# Fitting a helical minibinder to YybR

How can a small protein cover a surface that mixes oily and charged side chains? The HTH-type transcriptional regulator YybR poses this problem: burying hydrophobic groups is favorable, but burying a charge without a partner is costly. The binder has 89 residues and meets the target with two helices. All structures and binding changes here are computed, not measured.

Target sequence: MKSEKKIIPSVTCPIFRAQKIISGKWKIYLLYLLSQGTKRFSDLYRETPGITQAMLSKQLRELEAAGIISRYVYPEIPPKVEYSLTELGQNFMPVLDELAKWSCTHLHPEEGEEKISGSA

Starting binder: SAEEIKEMIRYMKEFLEELKELMKDLRAMLREEKKELEEKGGDDEEAERKIANLEAFIPMLEALYRLREQMYRKIEKALEEEEEEEEKQ

A model of the two together, with the target as the first chain:
């Protein structure tokens, strides 16, 4: 019918549902850290000064429940627990990158390349 | 429906506030890490890695915030126009 006024990411839109899965203050930053490779809980905790351990654990459990990250327990002494992105999580990061690039180019076109020296 | 749109607006507003609070905390953490690195005379590889991560991530988060804010404003405008059309009916 007249869906053009409804080009809003509706509640039925998979993008909106995916966004709800990563809804949580620290989740997107945790995904960024995990995009760099597998990390231990202690690594993530050290790289997020200011987060409580309870909050970090909660955010990680929610991401694991959503299928975005995997938790691995290696049979070592003491046991080593690591986190990594799943295939779903790995597929999400390029989308976030493209959205950020598009936003920098089109929504804030201040010469198109503002402060990229810290990215690599 | 208008009810679904209003619920989505409420959720997007909450998401934007979460991003804003995250950016605030990450910027504060960046400043603190730089201060601690300076106090240690620049000899702390772990602090340098945290600083590099924060300096790389914060601009991406700012770009994401701008995108989501623009989408939020478009949705708000669409709701206002729908309400105005209903008042004219």
């Amino acid at each position: 019918m007249k869906s053009e006024k409804k080009i809003i990411p509706s509640v039925t839109c998979p993008i909106f549902r995916a966004q709800k899965i990563i809804s949580g203050k620290w989740k997107i930053y945790l995904l960024y850290l995990l995009s760099q490779g597998t990390k231990r809980f202690s690594d993530l905790y050290r790289e997020t000064p200011g987060i409580t351990q309870a909050m970090l654990s909660k955010q990680l459990r929610e991401l694991e429940a959503a299928g975005i990250i995997s938790r691995y327990v290696y049979p070592e002494i003491p046991p080593k627990v690591e986190y990594s992105l799943t295939e779903l999580g790995q597929n999400f990061m390029p989308v976030l990158d493209e959205l950020a690039k598009w936003s920098c180019t089109h929504l804030h076109p201040e010469e198109g390349e503002e402060k990229i020296s810290g990215s690599a | 429906s208008a009810e679904e749109i209003k619920e989505m607006i409420r959720y997007m507003k909450e998401f934007l506030e979460e991003l804003k609070e995250l950016m605030k905390d990450l910027r504060a953490m960046l400043r603190e890490e730089k201060k601690e690195l300076e106090e240690k005379g620049g000899d702390d590889e772990e602090a340098e890695r945290k600083i590099a991560n924060l300096e790389a991530f914060i601009p991406m988060l700012e770009a994401l915030y701008r995108l989501r804010e623009q989408m939020y404003r478009k949705i708000e405008k669409a709701l206002e126009e729908e309400e105005e059309e209903e008042e004219k009916q």

Edits always name binder residues, and each variant is built on and compared with the running best.

## E33G and K50N

Q: E33 in helix 1 has no steady contact, while K50 in helix 2 touches target E47 and hydrogen-bonds to target R46's backbone. What do E33G and K50N do?

A: Predicted binding is essentially unchanged, so the starting design stays. G33 makes no contact, and N50 loses target E47 but keeps the hydrogen bond, suggesting that lysine's charge is dispensable.

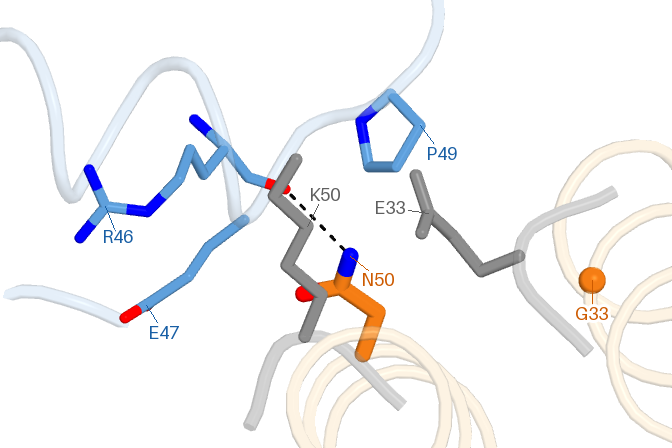
K50N and E33G near target R46, E47 and P49, with old side chains gray, new ones orange and target residues blue. The close-ups each come from a single predicted structure, whose polar contacts are dashed; only those that persist from model to model count as bonds in the text.

## Y11E and P59Y

Q: Y11 in helix 1 touches target F16 and K20 and hydrogen-bonds to target S23; P59 in helix 2 lacks contacts. How do Y11E and P59Y fare?

A: The pair is predicted to boost binding and becomes the running best. E11 retains only target F16, while Y59 reaches target C104. Replacing proline may also steady the helix, though neither edit is tested alone.

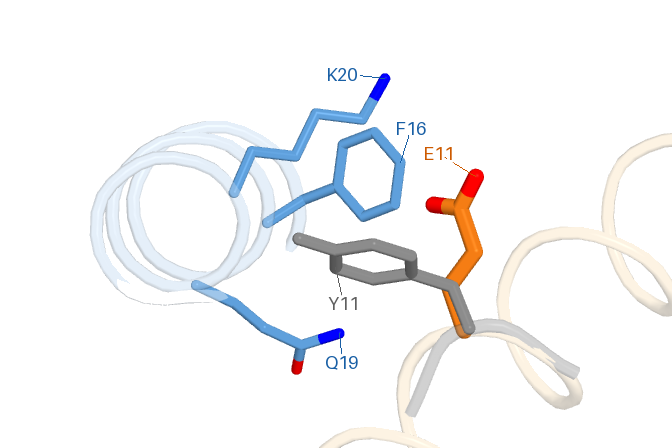
Y11E beside target F16, Q19 and K20.

## L22M and N53R

Q: L22 in helix 1 rests against target W26 and Y29, and N53 in helix 2 grazes target Y32. What follows from L22M and N53R?

A: The variant comes out far behind in the prediction, with no reliable placement on the target. Flexible methionine may fit the aromatic rings poorly, or arginine may crowd the site.

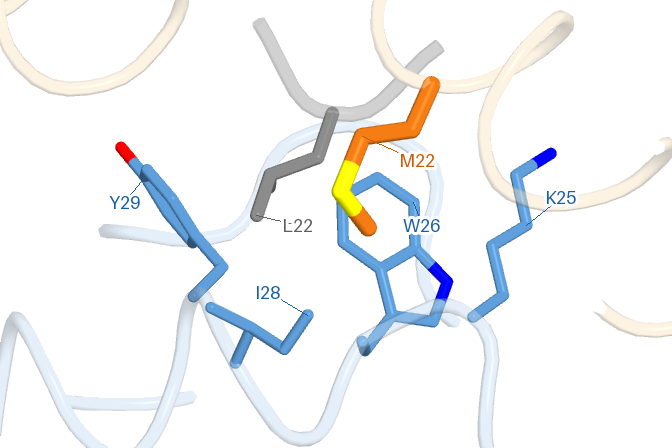
L22M near target K25, W26 and Y29.

## L22I and F57L

Q: Binder L22 lies against target W26 and Y29, and F57 in helix 2 against target I28, Y29 and Y32. What about L22I with F57L?

A: These edits are predicted to diminish binding sharply, and the complex cannot be modelled confidently. Both remain hydrophobic, so shape probably matters on this patch.

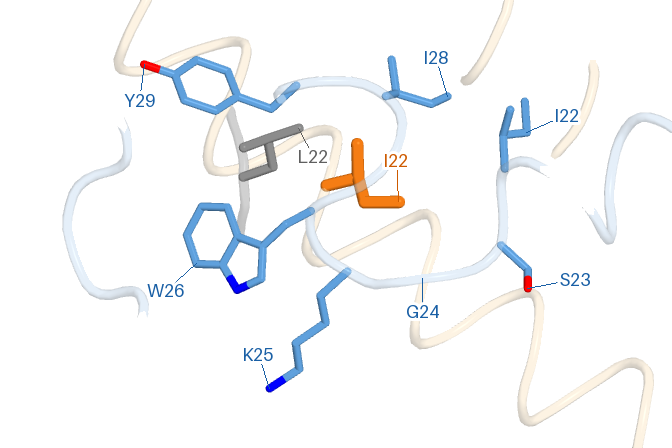
L22I near target K25, W26 and Y29.

## E21D, A56R and A63G

Q: E21 in helix 1 touches target K25. In helix 2, A56 lacks contacts and A63 meets target A100. What do E21D, A56R and A63G bring?

A: The trio comes out ahead in the prediction and is carried forward. D21 forms a salt bridge with target K25. R56 forms one with target D97, hydrogen-bonds to its backbone and touches target A100. G63 skims target L99, W102, S103 and L107. Charge pairing and a closer helix approach could both contribute.

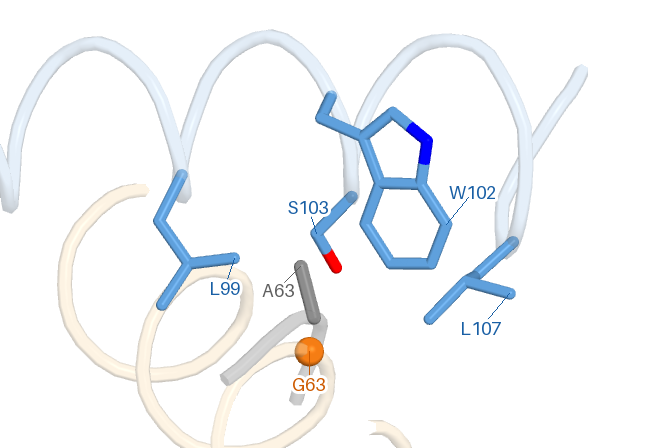
A63G facing target L99, W102, S103 and L107.

## E11V and F15H

Q: In helix 1, E11 touches target F16, and F15 covers target Q19, I22 and S23. How do E11V and F15H compare?

A: The variant falls behind in the prediction. Binder V11 has no steady partner, and H15 keeps only target S23. A smaller, more polar ring probably covers this surface less well.

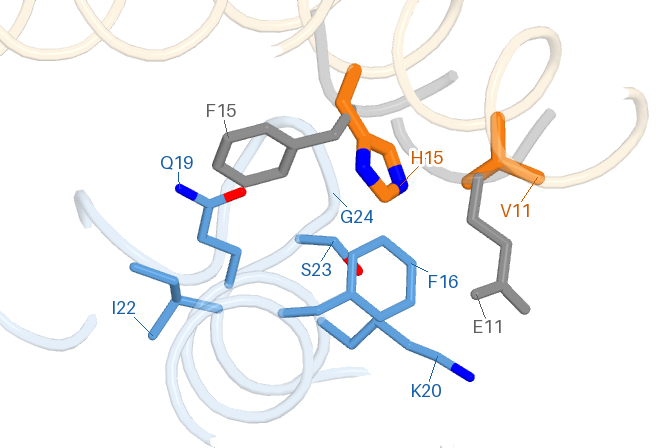
F15H and E11V near target F16, Q19, I22 and S23.

## F57I and M71Y

Q: Binder F57 spans target I28, Y29 and Y32, while M71 in helix 2 touches target I7. What happens with F57I and M71Y?

A: Together they are predicted to diminish binding greatly. The binder shifts, I57 loses target I28, and Y71 finds no partner. Isoleucine may lack the ring's reach.

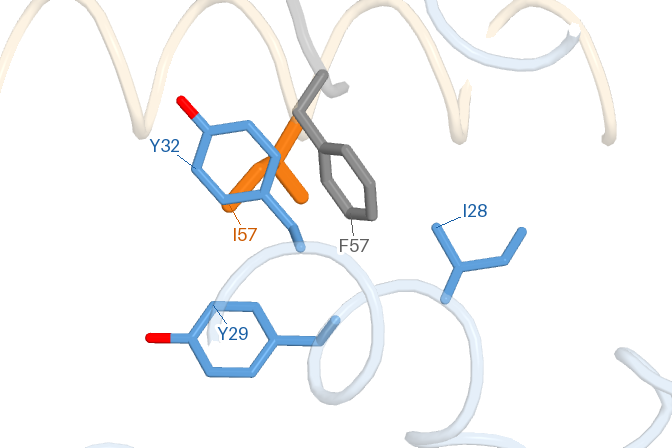
F57I against target I28, Y29 and Y32.

## F15Q and M60D

Q: Binder F15 covers target Q19, I22 and S23; M60 in helix 2 nestles among target I28, L96, L99 and A100. What do F15Q and M60D do?

A: They are predicted to diminish binding. The binder moves, and Q15 holds only target S23. D60 keeps target A100 but sits near target D97, where like charges probably repel.

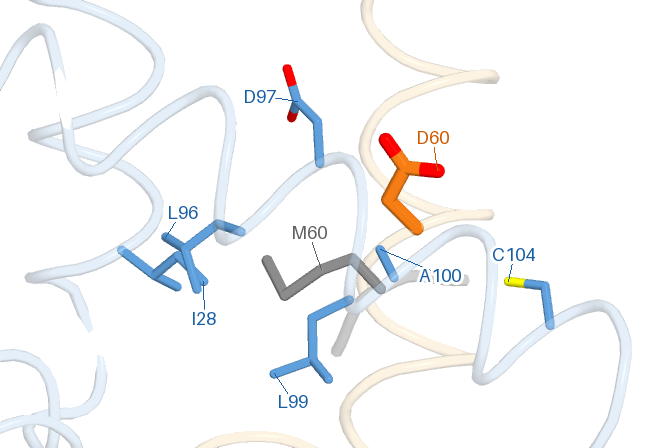
M60D among target I28, L96, D97, L99 and A100.

## L22D and F57V

Q: Binder L22 now touches target K25, W26 and Y29, and F57 meets target I28, Y29 and Y32. Where do L22D and F57V lead?

A: The prediction puts them far behind. In a shifted pose, D22 leaves the rings for target G24 and K25, hydrogen-bonding to the latter's backbone, and V57 loses target Y32. The new bond apparently cannot repay the lost hydrophobic cover.

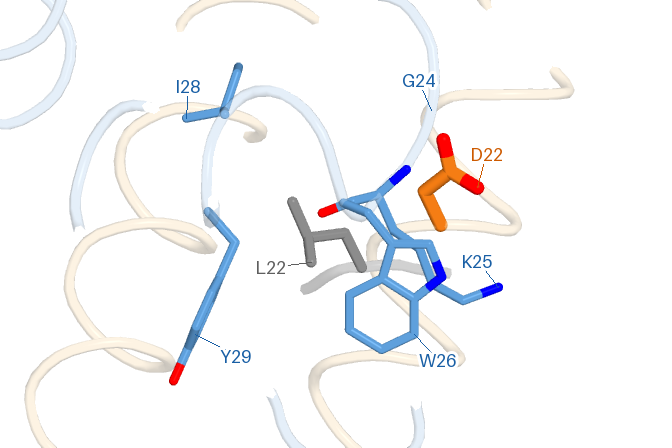
L22D near target G24, K25, W26 and Y29.

## R56F and G63S

Q: Binder R56 pairs with target D97 and touches target A100; G63 skims target L99, W102, S103 and L107. How do R56F and G63S fare?

A: They are predicted to diminish binding severely, leaving no dependable pose. Phenylalanine cannot bond to aspartate, and serine may crowd the spot where the helices meet.

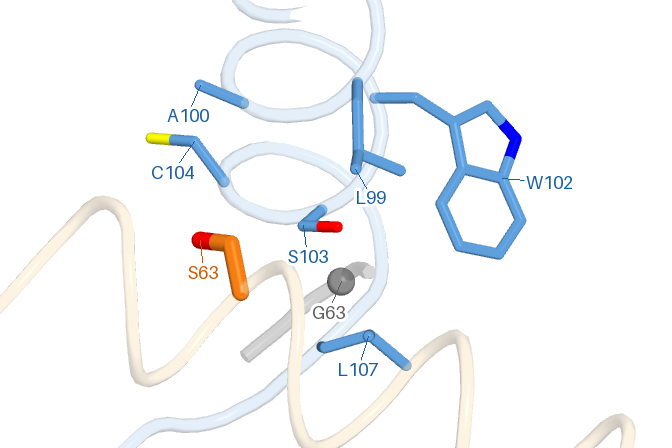
G63S facing target L99, W102, S103 and L107.

## L26F and L64K

Q: L26 in helix 1 touches target Y29, and L64 in helix 2 touches target L99. What results from L26F and L64K?

A: This variant lands far behind in the prediction, its placement uncertain. Likely causes are a bulky ring in a leucine-sized space or a charge against a hydrophobic partner.

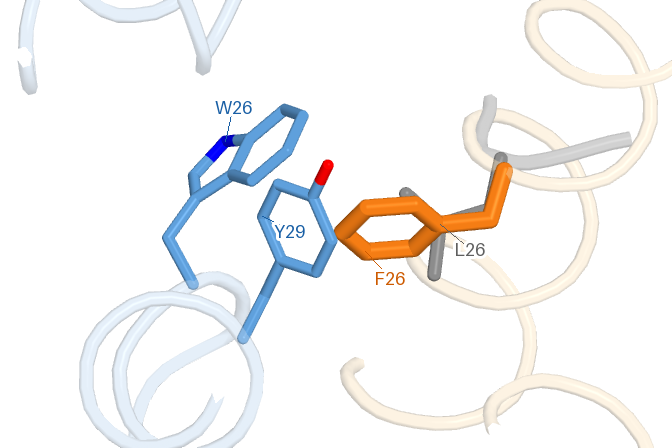
L26F beside target W26 and Y29.

## M8W and E69D

Q: M8 in helix 1 touches target P9, S10, V11 and F16, while E69 in helix 2 lacks contacts. What about M8W and E69D?

A: The pair is predicted to diminish binding. The binder shifts, W8 retains only target P9, and D69 makes no contact. Rigid tryptophan probably follows this loop less well than methionine.

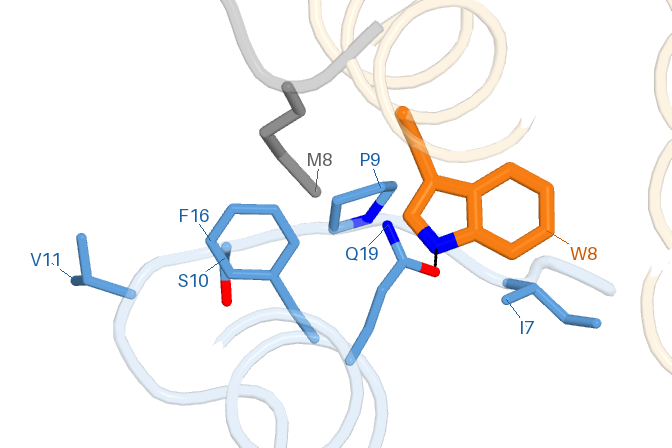
M8W near target P9, S10, V11 and F16.

## F15Y, R66L and R68K

Q: Binder F15 covers target Q19, I22 and S23. In helix 2, R66 touches target L107 and R68 hydrogen-bonds to target Q19. What do F15Y, R66L and R68K do?

A: They come out far behind in the prediction. Y15 slides to target S23 and G24, L66 adds target P109 and I116, and K68 keeps the bond. The shift pulls binder M8 off the target's loop, which may outweigh those additions.

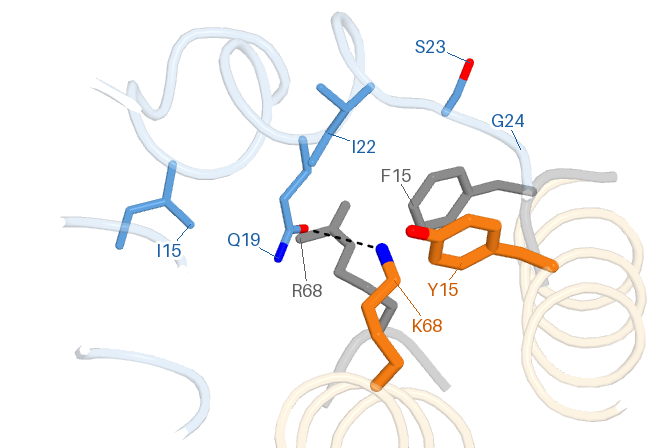
F15Y and R68K near target Q19, I22, S23 and G24.

## K50R, L67F and K74I

Q: In helix 2, K50 and K74 lack steady contacts, and L67 touches target W102. How do K50R, L67F and K74I compare?

A: The edits are predicted to diminish binding substantially. R50 and I74 make no contacts, while F67 moves to target L99. Its bulk may drive the accompanying shift, which loosens helix 1.

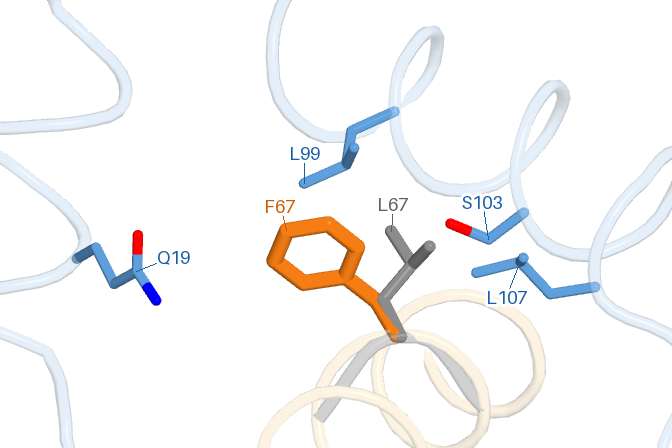
L67F near target L99, S103 and L107.

## M60A and M71Y

Q: Binder M60 meets target I28, L96, L99 and A100, and M71 touches target I7. What follows from M60A and M71Y?

A: This pairing is predicted to boost binding and becomes the running best. A60 gives up only target I28, Y71 meets target P9, and binder F57 gains target L96. Alanine may let the helix settle closer. M71Y also accompanied F57I, which casts suspicion on F57I for that earlier loss.

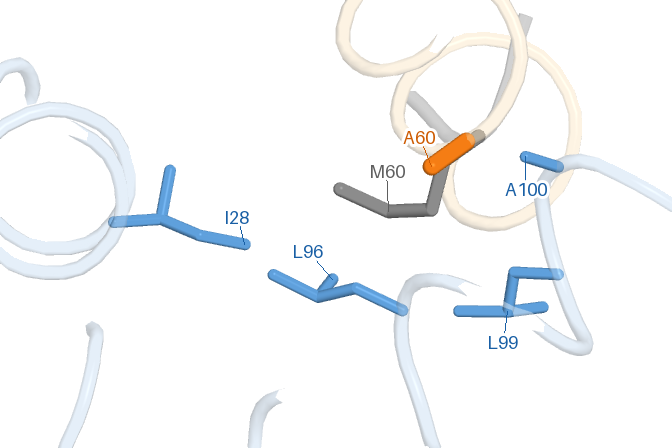
M60A among target I28, L96, L99 and A100.

## F15Q and G63L

Q: Binder F15 covers target Q19, I22 and S23, and G63 lies close to target L99, W102, S103 and L107. What happens with F15Q and G63L?

A: The variant trails far behind in the prediction, without a trustworthy pose. Both edits are suspect: glutamine removes a ring, and leucine probably needs more room than position 63 offers.

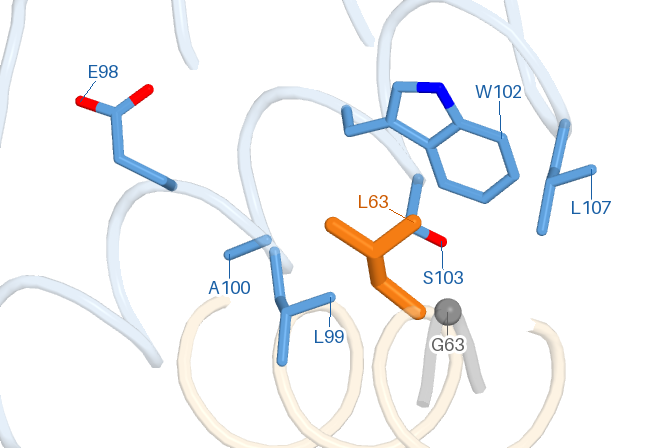
G63L facing target L99, W102, S103 and L107.

## F15D and K50L

Q: Binder F15 rests on target Q19, I22 and S23, while K50 brushes target Y32. What do F15D and K50L bring?

A: They are predicted to diminish binding steeply. The binder shifts, D15 loses steady contact, and L50 only grazes target Y29. A short, charged side chain seems ill suited to replace the ring.

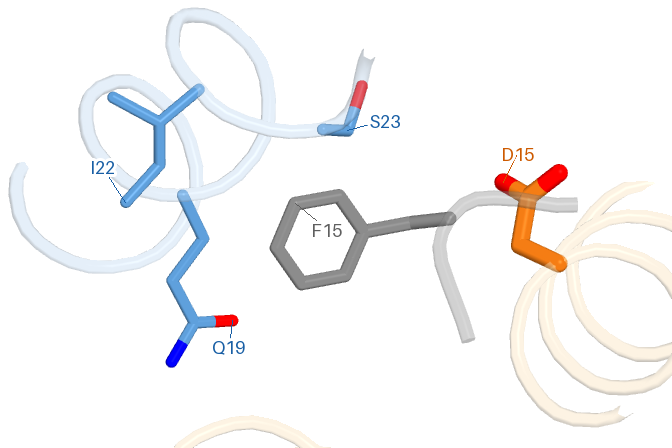
F15D near target Q19, I22 and S23.

## M29H, N53V and E62S

Q: M29 in helix 1 touches target Y29 and P49. In helix 2, N53 grazes target Y32 and E62 hydrogen-bonds to target H108. How do M29H, N53V and E62S fare?

A: They come out behind in the prediction. V53 sits more firmly against target Y32, but H29 loses target Y29 and S62 loses the hydrogen bond, probably for lack of reach.

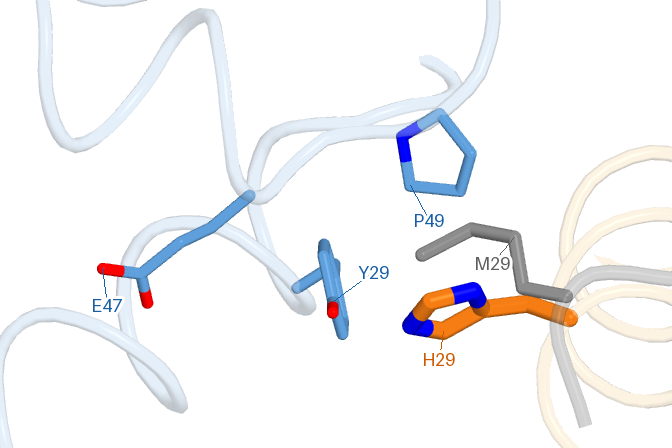
M29H near target Y29, E47 and P49.

## E4M and R56W

Q: E4 in helix 1 brushes target V11, and binder R56 now touches only target A100. What about E4M and R56W?

A: The prediction is about level, so the running best stays. M4 still only brushes target V11. W56 hydrogen-bonds to target D97 and touches target A100, K101 and C104; the contacts do not explain why this brings no gain.

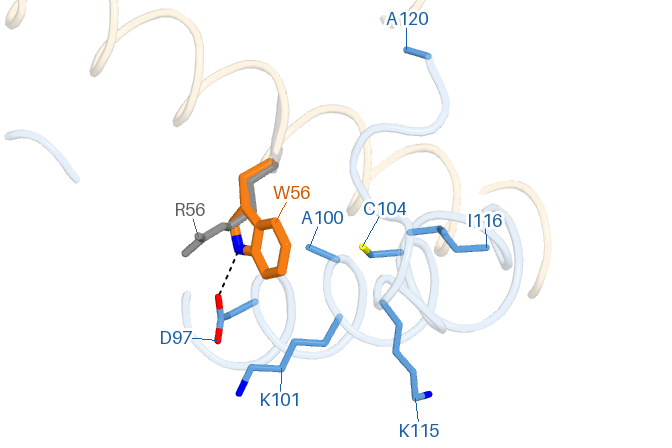
R56W near target D97, A100, K101 and C104.

## The final design

The best design carries Y11E, E21D, A56R, P59Y, M60A, A63G and M71Y. It comes out far ahead of the start in the prediction, with a confidently modelled interface.

Final binder: SAEEIKEMIREMKEFLEELKDLMKDLRAMLREEKKELEEKGGDDEEAERKIANLERFIYALEGLYRLREQYYRKIEKALEEEEEEEEKQ

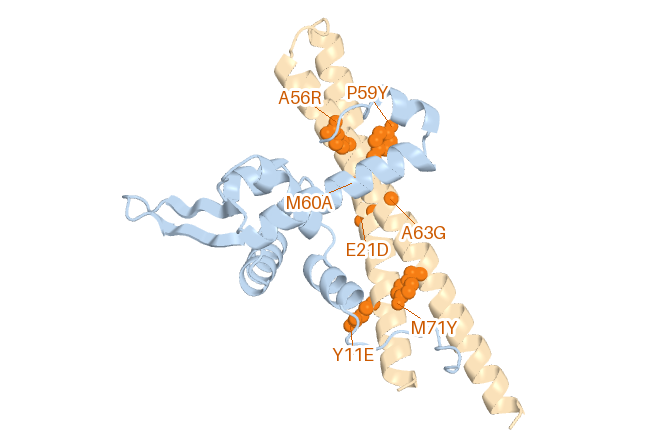
The final complex, with the target pale blue, the binder pale orange and changed side chains as orange spheres.

## What YybR wants from a binder

Because edits came in groups, these preferences are inferences. The predictions favor phenylalanine at binder position 15, over target Q19, I22 and S23, and leucine at 22 with phenylalanine at 57, over the patch around target Y29. Flexible M8 suits the target's P9 loop, and leucines at 26, 64 and 67 extend the hydrophobic cover.

Facing the target helix from L96 to L107, the predictions favor small residues, A60 and G63, with Y59 alongside. At the edges, binder D21 and D25 pair with target K25, E62 bonds to target H108, and position 56 accepts arginine or tryptophan.

Avoid reshaping the hydrophobic anchors, enlarging position 63, or placing charges at 15, 22, 60 or 64.